# Designing a minibinder against the toxin RelE

The site on the addiction module toxin RelE, from unclassified Theionarchaea, posed a problem of mixed chemistry. Hydrophobic side chains were spread over strands, helices and loops, among charged residues and exposed backbone groups. A binder had to cover the nonpolar surface while leaving the polar groups with partners or access to water. All structures and binding effects described here were inferred by computation, not observed in experiments.

Target sequence, possibly a single domain of the protein: MSYDLTFSALALKKLKKLDKRNALHILKKLEKIAHSPAHFLEPLRRINAYKVRAGDYRIIVECDHEQEILFVMTLGHRSAIYKEIQRFKI

Starting minibinder, 90 residues: MFKFFRELIDKVLDKDDDEEAFQKFVKLFAEQFGIPEEEVLERLKKARKIKDKEERKRKEKEVFDKMMKEFSKKLKEKYSGKKVLEELLQ

The predicted pose of the binder on its target:
Amino acid sequence: MSYDLTFSALALKKLKKLDKRNALHILKKLEKIAHSPAHFLEPLRRINAYKVRAGDYRIIVECDHEQEILFVMTLGHRSAIYKEIQRFKI
Amino acid sequence: MFKFFRELIDKVLDKDDDEEAFQKFVKLFAEQFGIPEEEVLERLKKARKIKDKEERKRKEKEVFDKMMKEFSKKLKEKYSGKKVLEELLQ
């Protein structure tokens, strides 16, 4: 079952700041996951969301099974992603 | 729809009287869906004036749900994986 890949406004802003090669690498990885999402998403422990690894980058996503959307919440370098995740703990 | 955000909305609204948590959530929500913060607050204005706590929460949830539905559709149209890929390949 293939999901629609959609970016939050925040995630797109961050993606556009990356060099083109890294942005394409991330996008290709996300497209693969959206094509077959079930078993390759790493759940986060304290947030109902998932982490995707693409080289030195980490992407935080939500799977909306009702609408079949893979929603990209945020992304960043592996060294900074923990701080990004904390923003979703309110 | 957007299970993570629905859970977070419930949590924030259950913290009645925690204006800091509410404002932090509004900022996060606005960033995610590409909505000006002022517009988010304006759409919530009427619901937030309701005196009955349970009715206020119900109406606030309805407003957030409508915004998520409306603006996720806009994100899907503008920021789908296909459209983002096309922009990166230019």
């Amino acid at each position: 079952m293939s999901y629609d890949l959609t970016f939050s406004a925040l995630a797109l802003k961050k993606l556009k700041k990356l060099d083109k090669r890294n942005a394409l690498h991330i996008l290709k990885k996300l497209e693969k996951i959206a094509h077959s999402p079930a078993h390759f998403l790493e759940p986060l422990r304290r947030i109902n969301a998932y982490k995707v690894r693409a080289g030195d980058y980490r992407i935080i996503v939500e799977c909306d099974h009702e609408q079949e959307i893979l929603f990209v919440m945020t992304l960043g370098h592996r060294s900074a992603i923990y701080k990004e995740i904390q923003r979703f703990k309110i | 729809m957007f299970k993570f955000f629905r859970e977070l909305i419930d949590k924030v609204l259950d913290k009645d009287d925690d204006e800091e948590a509410f404002q932090k959530f509004v900022k996060l929500f606005a960033e995610q869906f590409g909505i000006p913060e002022e517009e988010v607050l304006e759409r919530l204005k009427k619901a937030r004036k309701i005196k009955d706590k349970e009715e206020r929460k119900r109406k606030e949830k309805e407003v957030f749900d409508k915004m998520m539905k409306e603006f996720s559709k806009k994100l899907k149209e503008k920021y789908s994986g296909k459209k983002v890929l096309e922009e990166l390949l230019q």

A script chose the edits. Each variant was compared with the parent sequence, the best binder up to that point, and its edits were carried forward only if it became the new parent.

1. F4W enlarged a ring in binder helix 1 that lay against target I47, N48, E62, M73 and F88, while its backbone hydrogen-bonded to E62. Predicted affinity was about the same. Tryptophan kept target N48, M73 and F88 but lost I47 and E62, and several contacts shifted elsewhere. The site appeared to accommodate a larger ring without rewarding it.

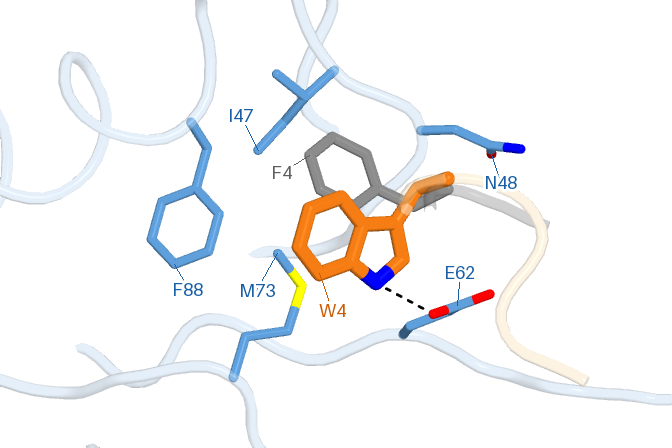
F4W, with the old side chain in gray, the new one in orange, and target I47, N48, E62, M73 and F88 in blue. Only one of the repeated predictions is pictured each time, with dashes for its possible hydrogen bonds; only those that persist from model to model count as bonds in the text.

2. F4Y added a hydroxyl to the same ring, beside target I47, M73 and F88. The modelled interaction hardly changed in strength. Tyrosine retained most contacts and hydrogen-bonded to the backbone of target F88, a gain that may only have repaid the cost of taking the hydroxyl out of water.

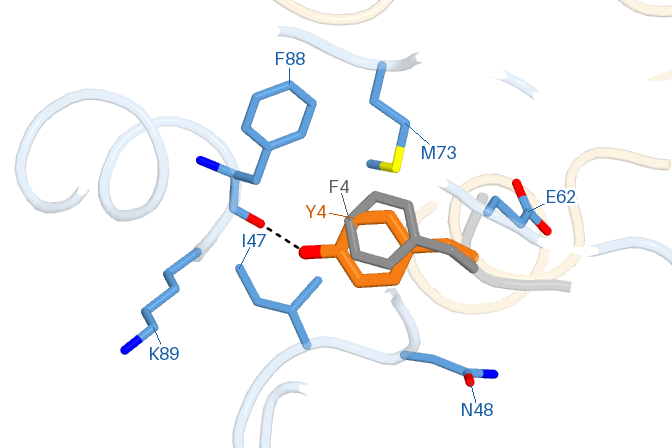
F4Y among target I47, N48, E62, M73, F88 and K89.

3. K24Y replaced a lysine in binder helix 2 that only grazed target I90. Predicted affinity stayed level. The tyrosine rested on target I90 and hydrogen-bonded to the backbone of target R87, but binder L28 lost its own contact with I90, suggesting an even trade.

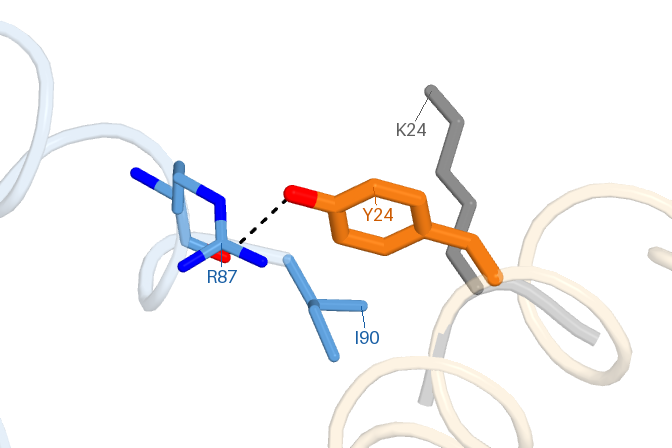
K24Y beside target R87 and I90.

4. K3G removed a side chain at the start of binder helix 1, where the only contact was a backbone hydrogen bond to target E62. Predicted affinity was higher, and this variant became the parent sequence. Glycine kept that bond and added nothing, so the contacts did not explain the gain. Its greater backbone freedom may have helped the binder's N-terminus settle.

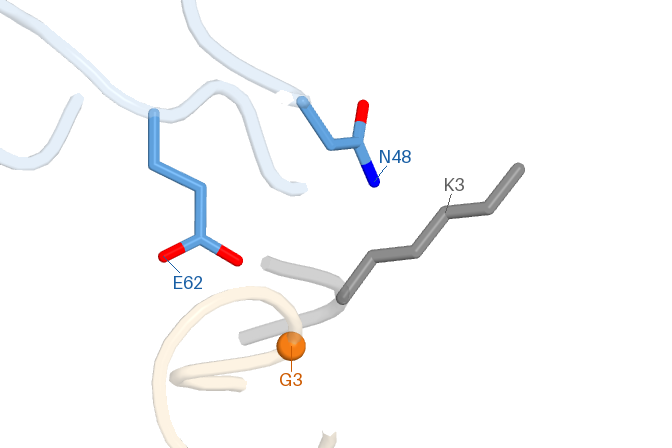
K3G near target N48 and E62.

5. F71E put a carboxylate in binder helix 4, replacing a ring that touched target S8 and the target's own F71. The modelled interaction became much weaker. Glutamate found no lasting partner on the target. The likely cause was the loss of aromatic packing, together with a charge placed beside a nonpolar surface.

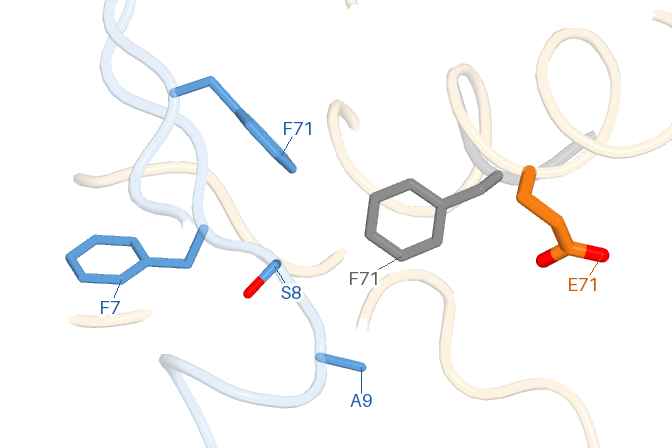
Binder edit F71E with target F7, S8, A9 and F71.

6. Q32I changed a residue in binder helix 2 that contacted target S8 and M73 and shared a backbone hydrogen bond with target A9. There was no clear change in predicted affinity. Isoleucine preserved all of this and also reached target L10, F71 and F88. The contacts did not reveal why the broader hydrophobic coverage brought no gain.

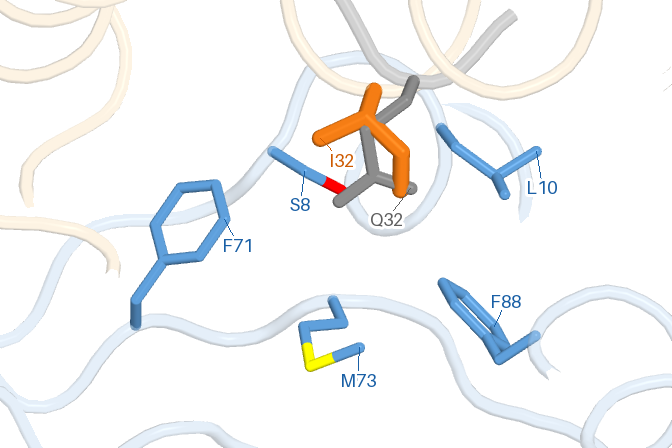
Q32I among target S8, L10, F71, M73 and F88.

7. F5V and E31Y were made together. Binder F5 had leaned on target F88, while binder E31 formed a salt bridge with target R87 and a backbone hydrogen bond with target L10. Predicted affinity was far lower. Valine made no stable target contact, and tyrosine kept the backbone bond but simply lay against R87. Binder V12 and K15 also lost hold of target I90. Shrinking the ring to a branched residue less suited to helices may have unsettled helix 1, although neither edit was tested alone.

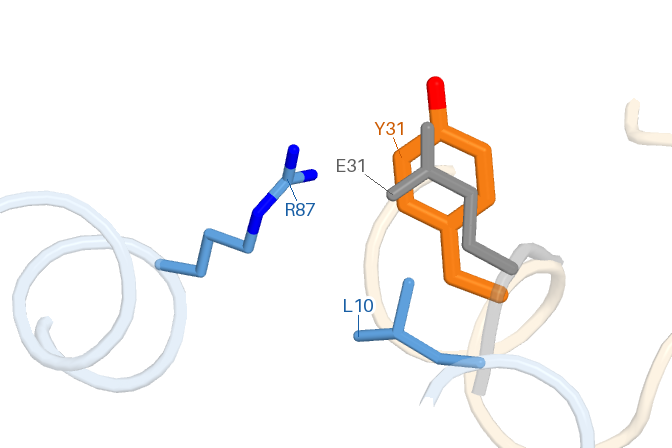
E31Y beside target L10 and R87.

8. F25L and S72E altered a ring in binder helix 2 that rested on target I90 and a serine in helix 4 with no consistent target contact. The modelled interaction got stronger, so both edits joined K3G in the parent sequence. Leucine only brushed target I90, but binder K24 now met that residue, and binder M1 reached target F71. The new glutamate hydrogen-bonded to target Q67. That bond, the repacking or both could have been responsible.

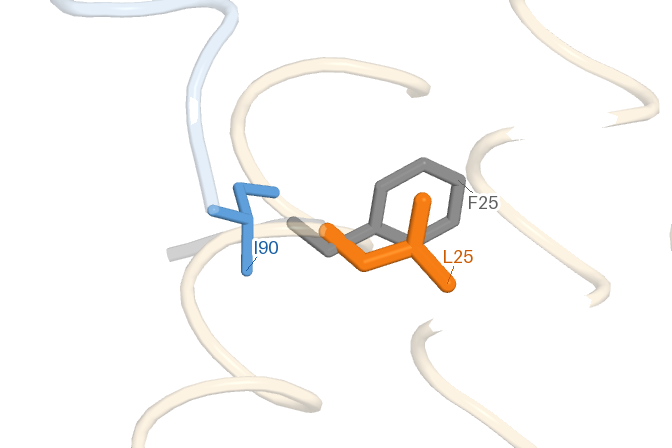
F25L next to target I90.

9. E31Q removed the binder charge that paired with target R87, at a position whose backbone bonded to target L10. Predicted affinity held steady. Glutamine kept the backbone bond and made a hydrogen bond to R87, implying that a neutral polar partner was enough here.

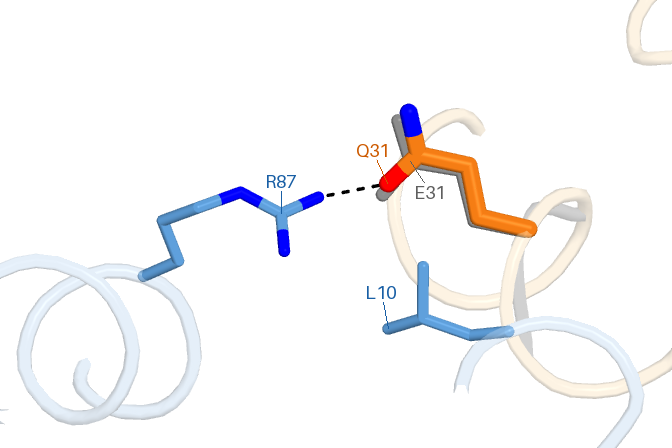
E31Q with target L10 and R87.

10. F5Y and K15W changed the binder ring touching target F88 and a loop lysine at the fringe of target I90. The modelled interaction was about as strong as before. Tyrosine shifted to target F71 and M73, and tryptophan settled against target I90. Binder Q32 picked up target F88 while other contacts fell away, so coverage seemed to have been redistributed more than increased.

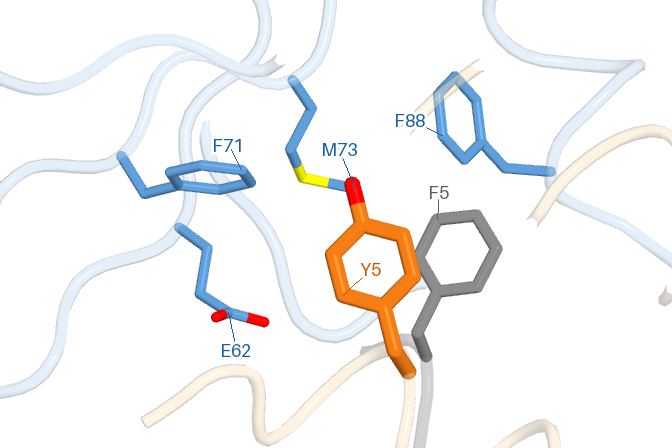
F5Y among target E62, F71, M73 and F88.

11. F33D placed an acid in binder helix 2, where phenylalanine had made only marginal contact with target A9. The result was a much lower predicted affinity. Aspartate was equally peripheral, but binder Q32 moved from target M73 to target F71, and binder E72 lost its bond to target Q67. Direct contact could hardly explain so large a loss. The ring may instead have supported the binder's fold and positioned other interface residues.

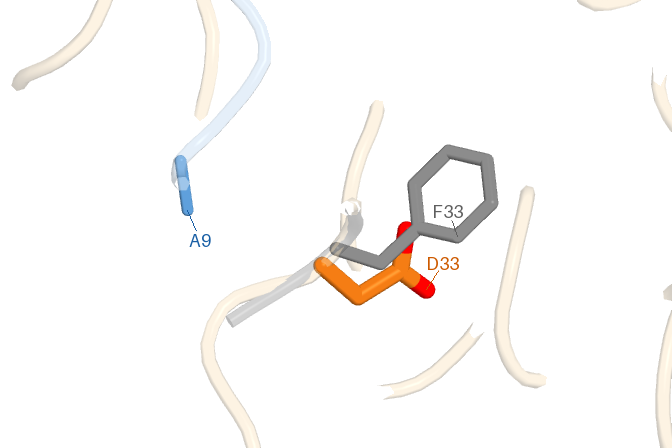
F33D near target A9.

12. L8Q and L13V replaced two leucines in binder helix 1, the first touching target I90 and the second lacking a regular target contact. Predicted affinity was essentially unchanged. Glutamine hydrogen-bonded to the backbone of I90, valine stayed off the target, and binder L25 moved against I90. The new bond and the neighbouring leucine plausibly made up for the lost packing.

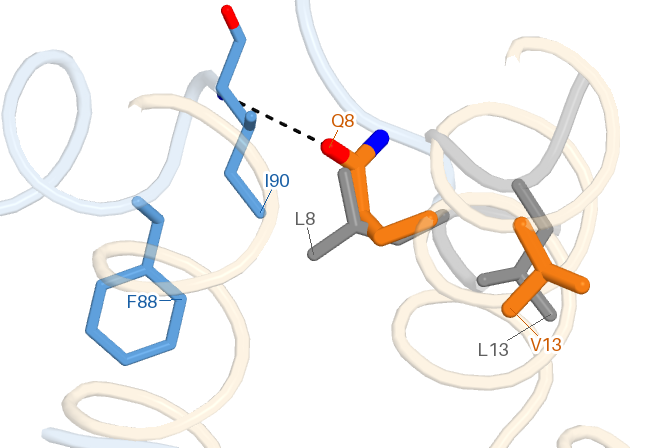
L8Q and L13V with target F88 and I90.

13. Y79F took the hydroxyl from a residue in binder helix 4 that covered target F7, S8, A9 and L12 and bonded backbone to backbone with F7. This left the strength of the modelled interaction much the same. Phenylalanine retained the bond and the packing with target A9 and L12, while binder K76 gained a salt bridge to target D4. The hydroxyl appeared dispensable.

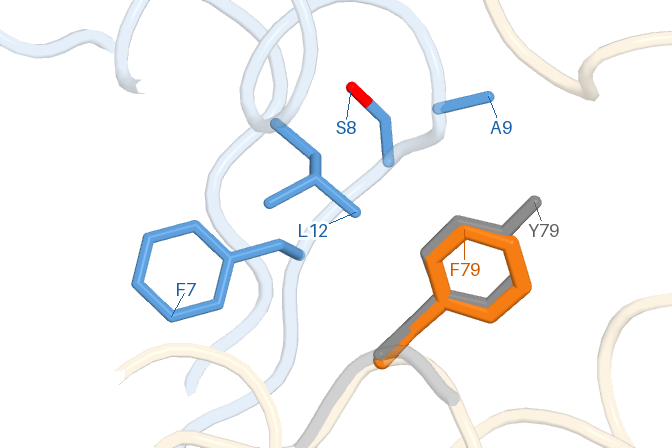
Y79F beside target F7, S8, A9 and L12.

14. E87I made a residue in binder helix 5 nonpolar, where glutamate had formed a salt bridge with target K16. Predicted affinity remained similar. Isoleucine lay against target L12 and K16, and binder K76 again paired with target D4. These contacts may have compensated for the missing charge pair.

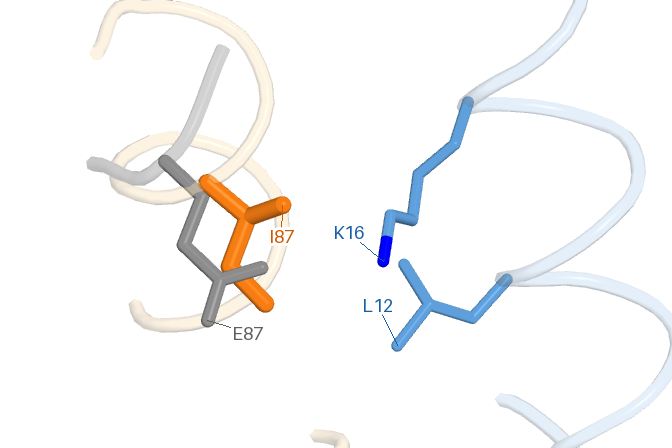
E87I with target L12 and K16.

15. S80G trimmed a binder loop residue that skimmed target L5, T6 and F7. The modelled interaction was neither clearly stronger nor weaker. Glycine stayed loosely near target L5 and T6, suggesting that the serine side chain contributed little. The bridge from binder K76 to target D4 appeared once more without a net benefit.

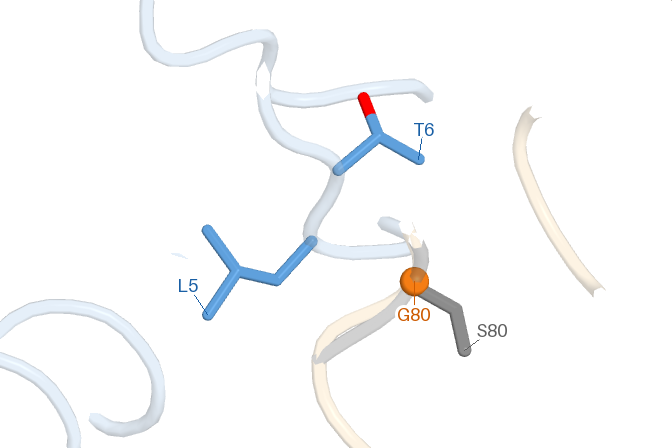
S80G near target L5 and T6.

16. Q32E and L88P affected separate patches. Binder Q32 had contacted target S8, A9 and M73, while binder L88 covered target A23, L24 and L27 and hydrogen-bonded through its backbone to target K20. Predicted affinity was lower. Glutamate kept the glutamine's contacts, but proline lost the leucine's, and binder E72 released target Q67. Proline probably distorted helix 5 and uncovered the hydrophobic patch, though a cost from the new charge could not be excluded.

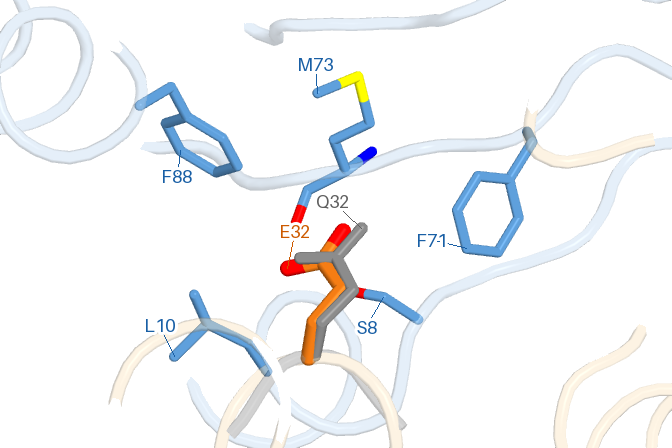
Q32E among target S8, L10, F71, M73 and F88.

17. M1I changed the binder's first residue, which touched target I69 and F71 and made a backbone hydrogen bond to target D64. Little happened to predicted affinity. Isoleucine kept those contacts and added packing with target D64 and Q67, polar residues that presumably offered little to a hydrocarbon side chain.

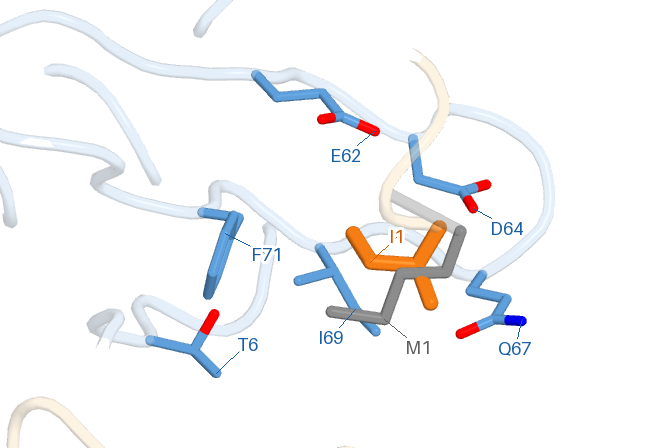
M1I with target T6, E62, D64, Q67, I69 and F71.

18. F4N and S80E replaced the binder ring set against target I47, M73 and F88 and the loop serine near target L5, T6 and F7. The modelled interaction got weaker. Asparagine added hydrogen bonds to target N48 and E62 but lost I47 and F88, while glutamate remained at the edge of the interface. Since both aromatic replacements at position 4 had been tolerated, losing the ring was the likelier cause, but the two edits were not separated.

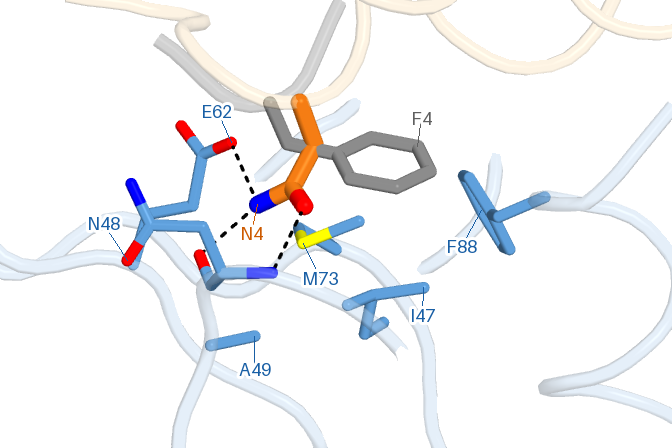
F4N among target I47, N48, A49, E62, M73 and F88.

19. E87P replaced the glutamate in binder helix 5 that paired with target K16. Predicted affinity came out lower. Proline made no persistent target contact. Isoleucine had given up the same salt bridge without penalty, so the loss probably reflected the lack of replacement contacts, strain in the helix, or both.

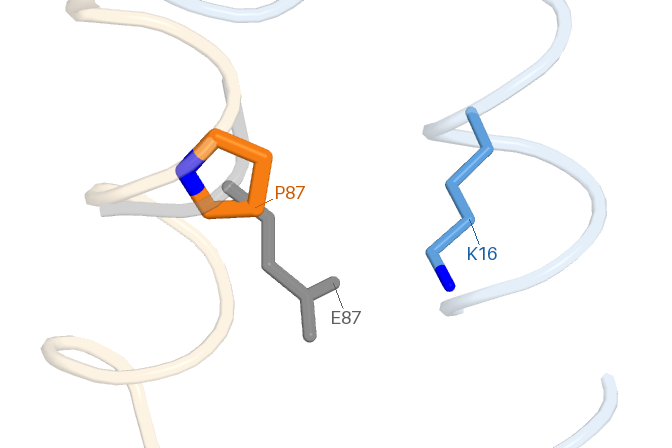
E87P beside target K16.

The best design was variant 8, which carried K3G, F25L and S72E. Its predicted affinity was far higher than that of the starting design, and its interface was modelled with confidence.

Final sequence: MFGFFRELIDKVLDKDDDEEAFQKLVKLFAEQFGIPEEEVLERLKKARKIKDKEERKRKEKEVFDKMMKEFEKKLKEKYSGKKVLEELLQ

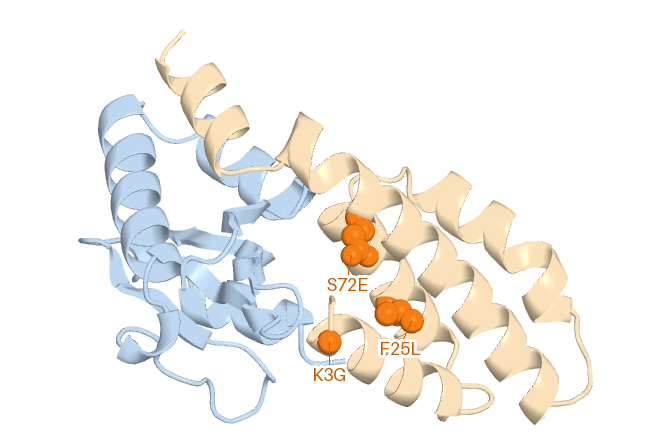
The final complex, with the target in pale blue, the binder in pale orange and the side chains that differ from the start as orange spheres.

Overall, the predictions favored hydrophobic anchors surrounded by backbone hydrogen bonds. They favored an aromatic ring at binder position 4 against target M73 and F88, and phenylalanine over an acid at binder position 71 against target S8 and F71. Either tyrosine or phenylalanine served at binder position 79, beside target A9 and L12. Paired edits gave less certain support for a ring at binder position 5 and for leucine at 88, over target A23, L24 and L27.

Around these anchors, the predictions favored glycine at binder position 3 and the combination of leucine at 25 with glutamate at 72. The binder's salt bridges were replaceable, by glutamine at 31 or isoleucine at 87, and extra contacts alone seldom raised predicted affinity. The changes to avoid, according to the models, were acids in place of binder F33 or F71, proline in helix 5, and probably small side chains in place of the rings of helix 1.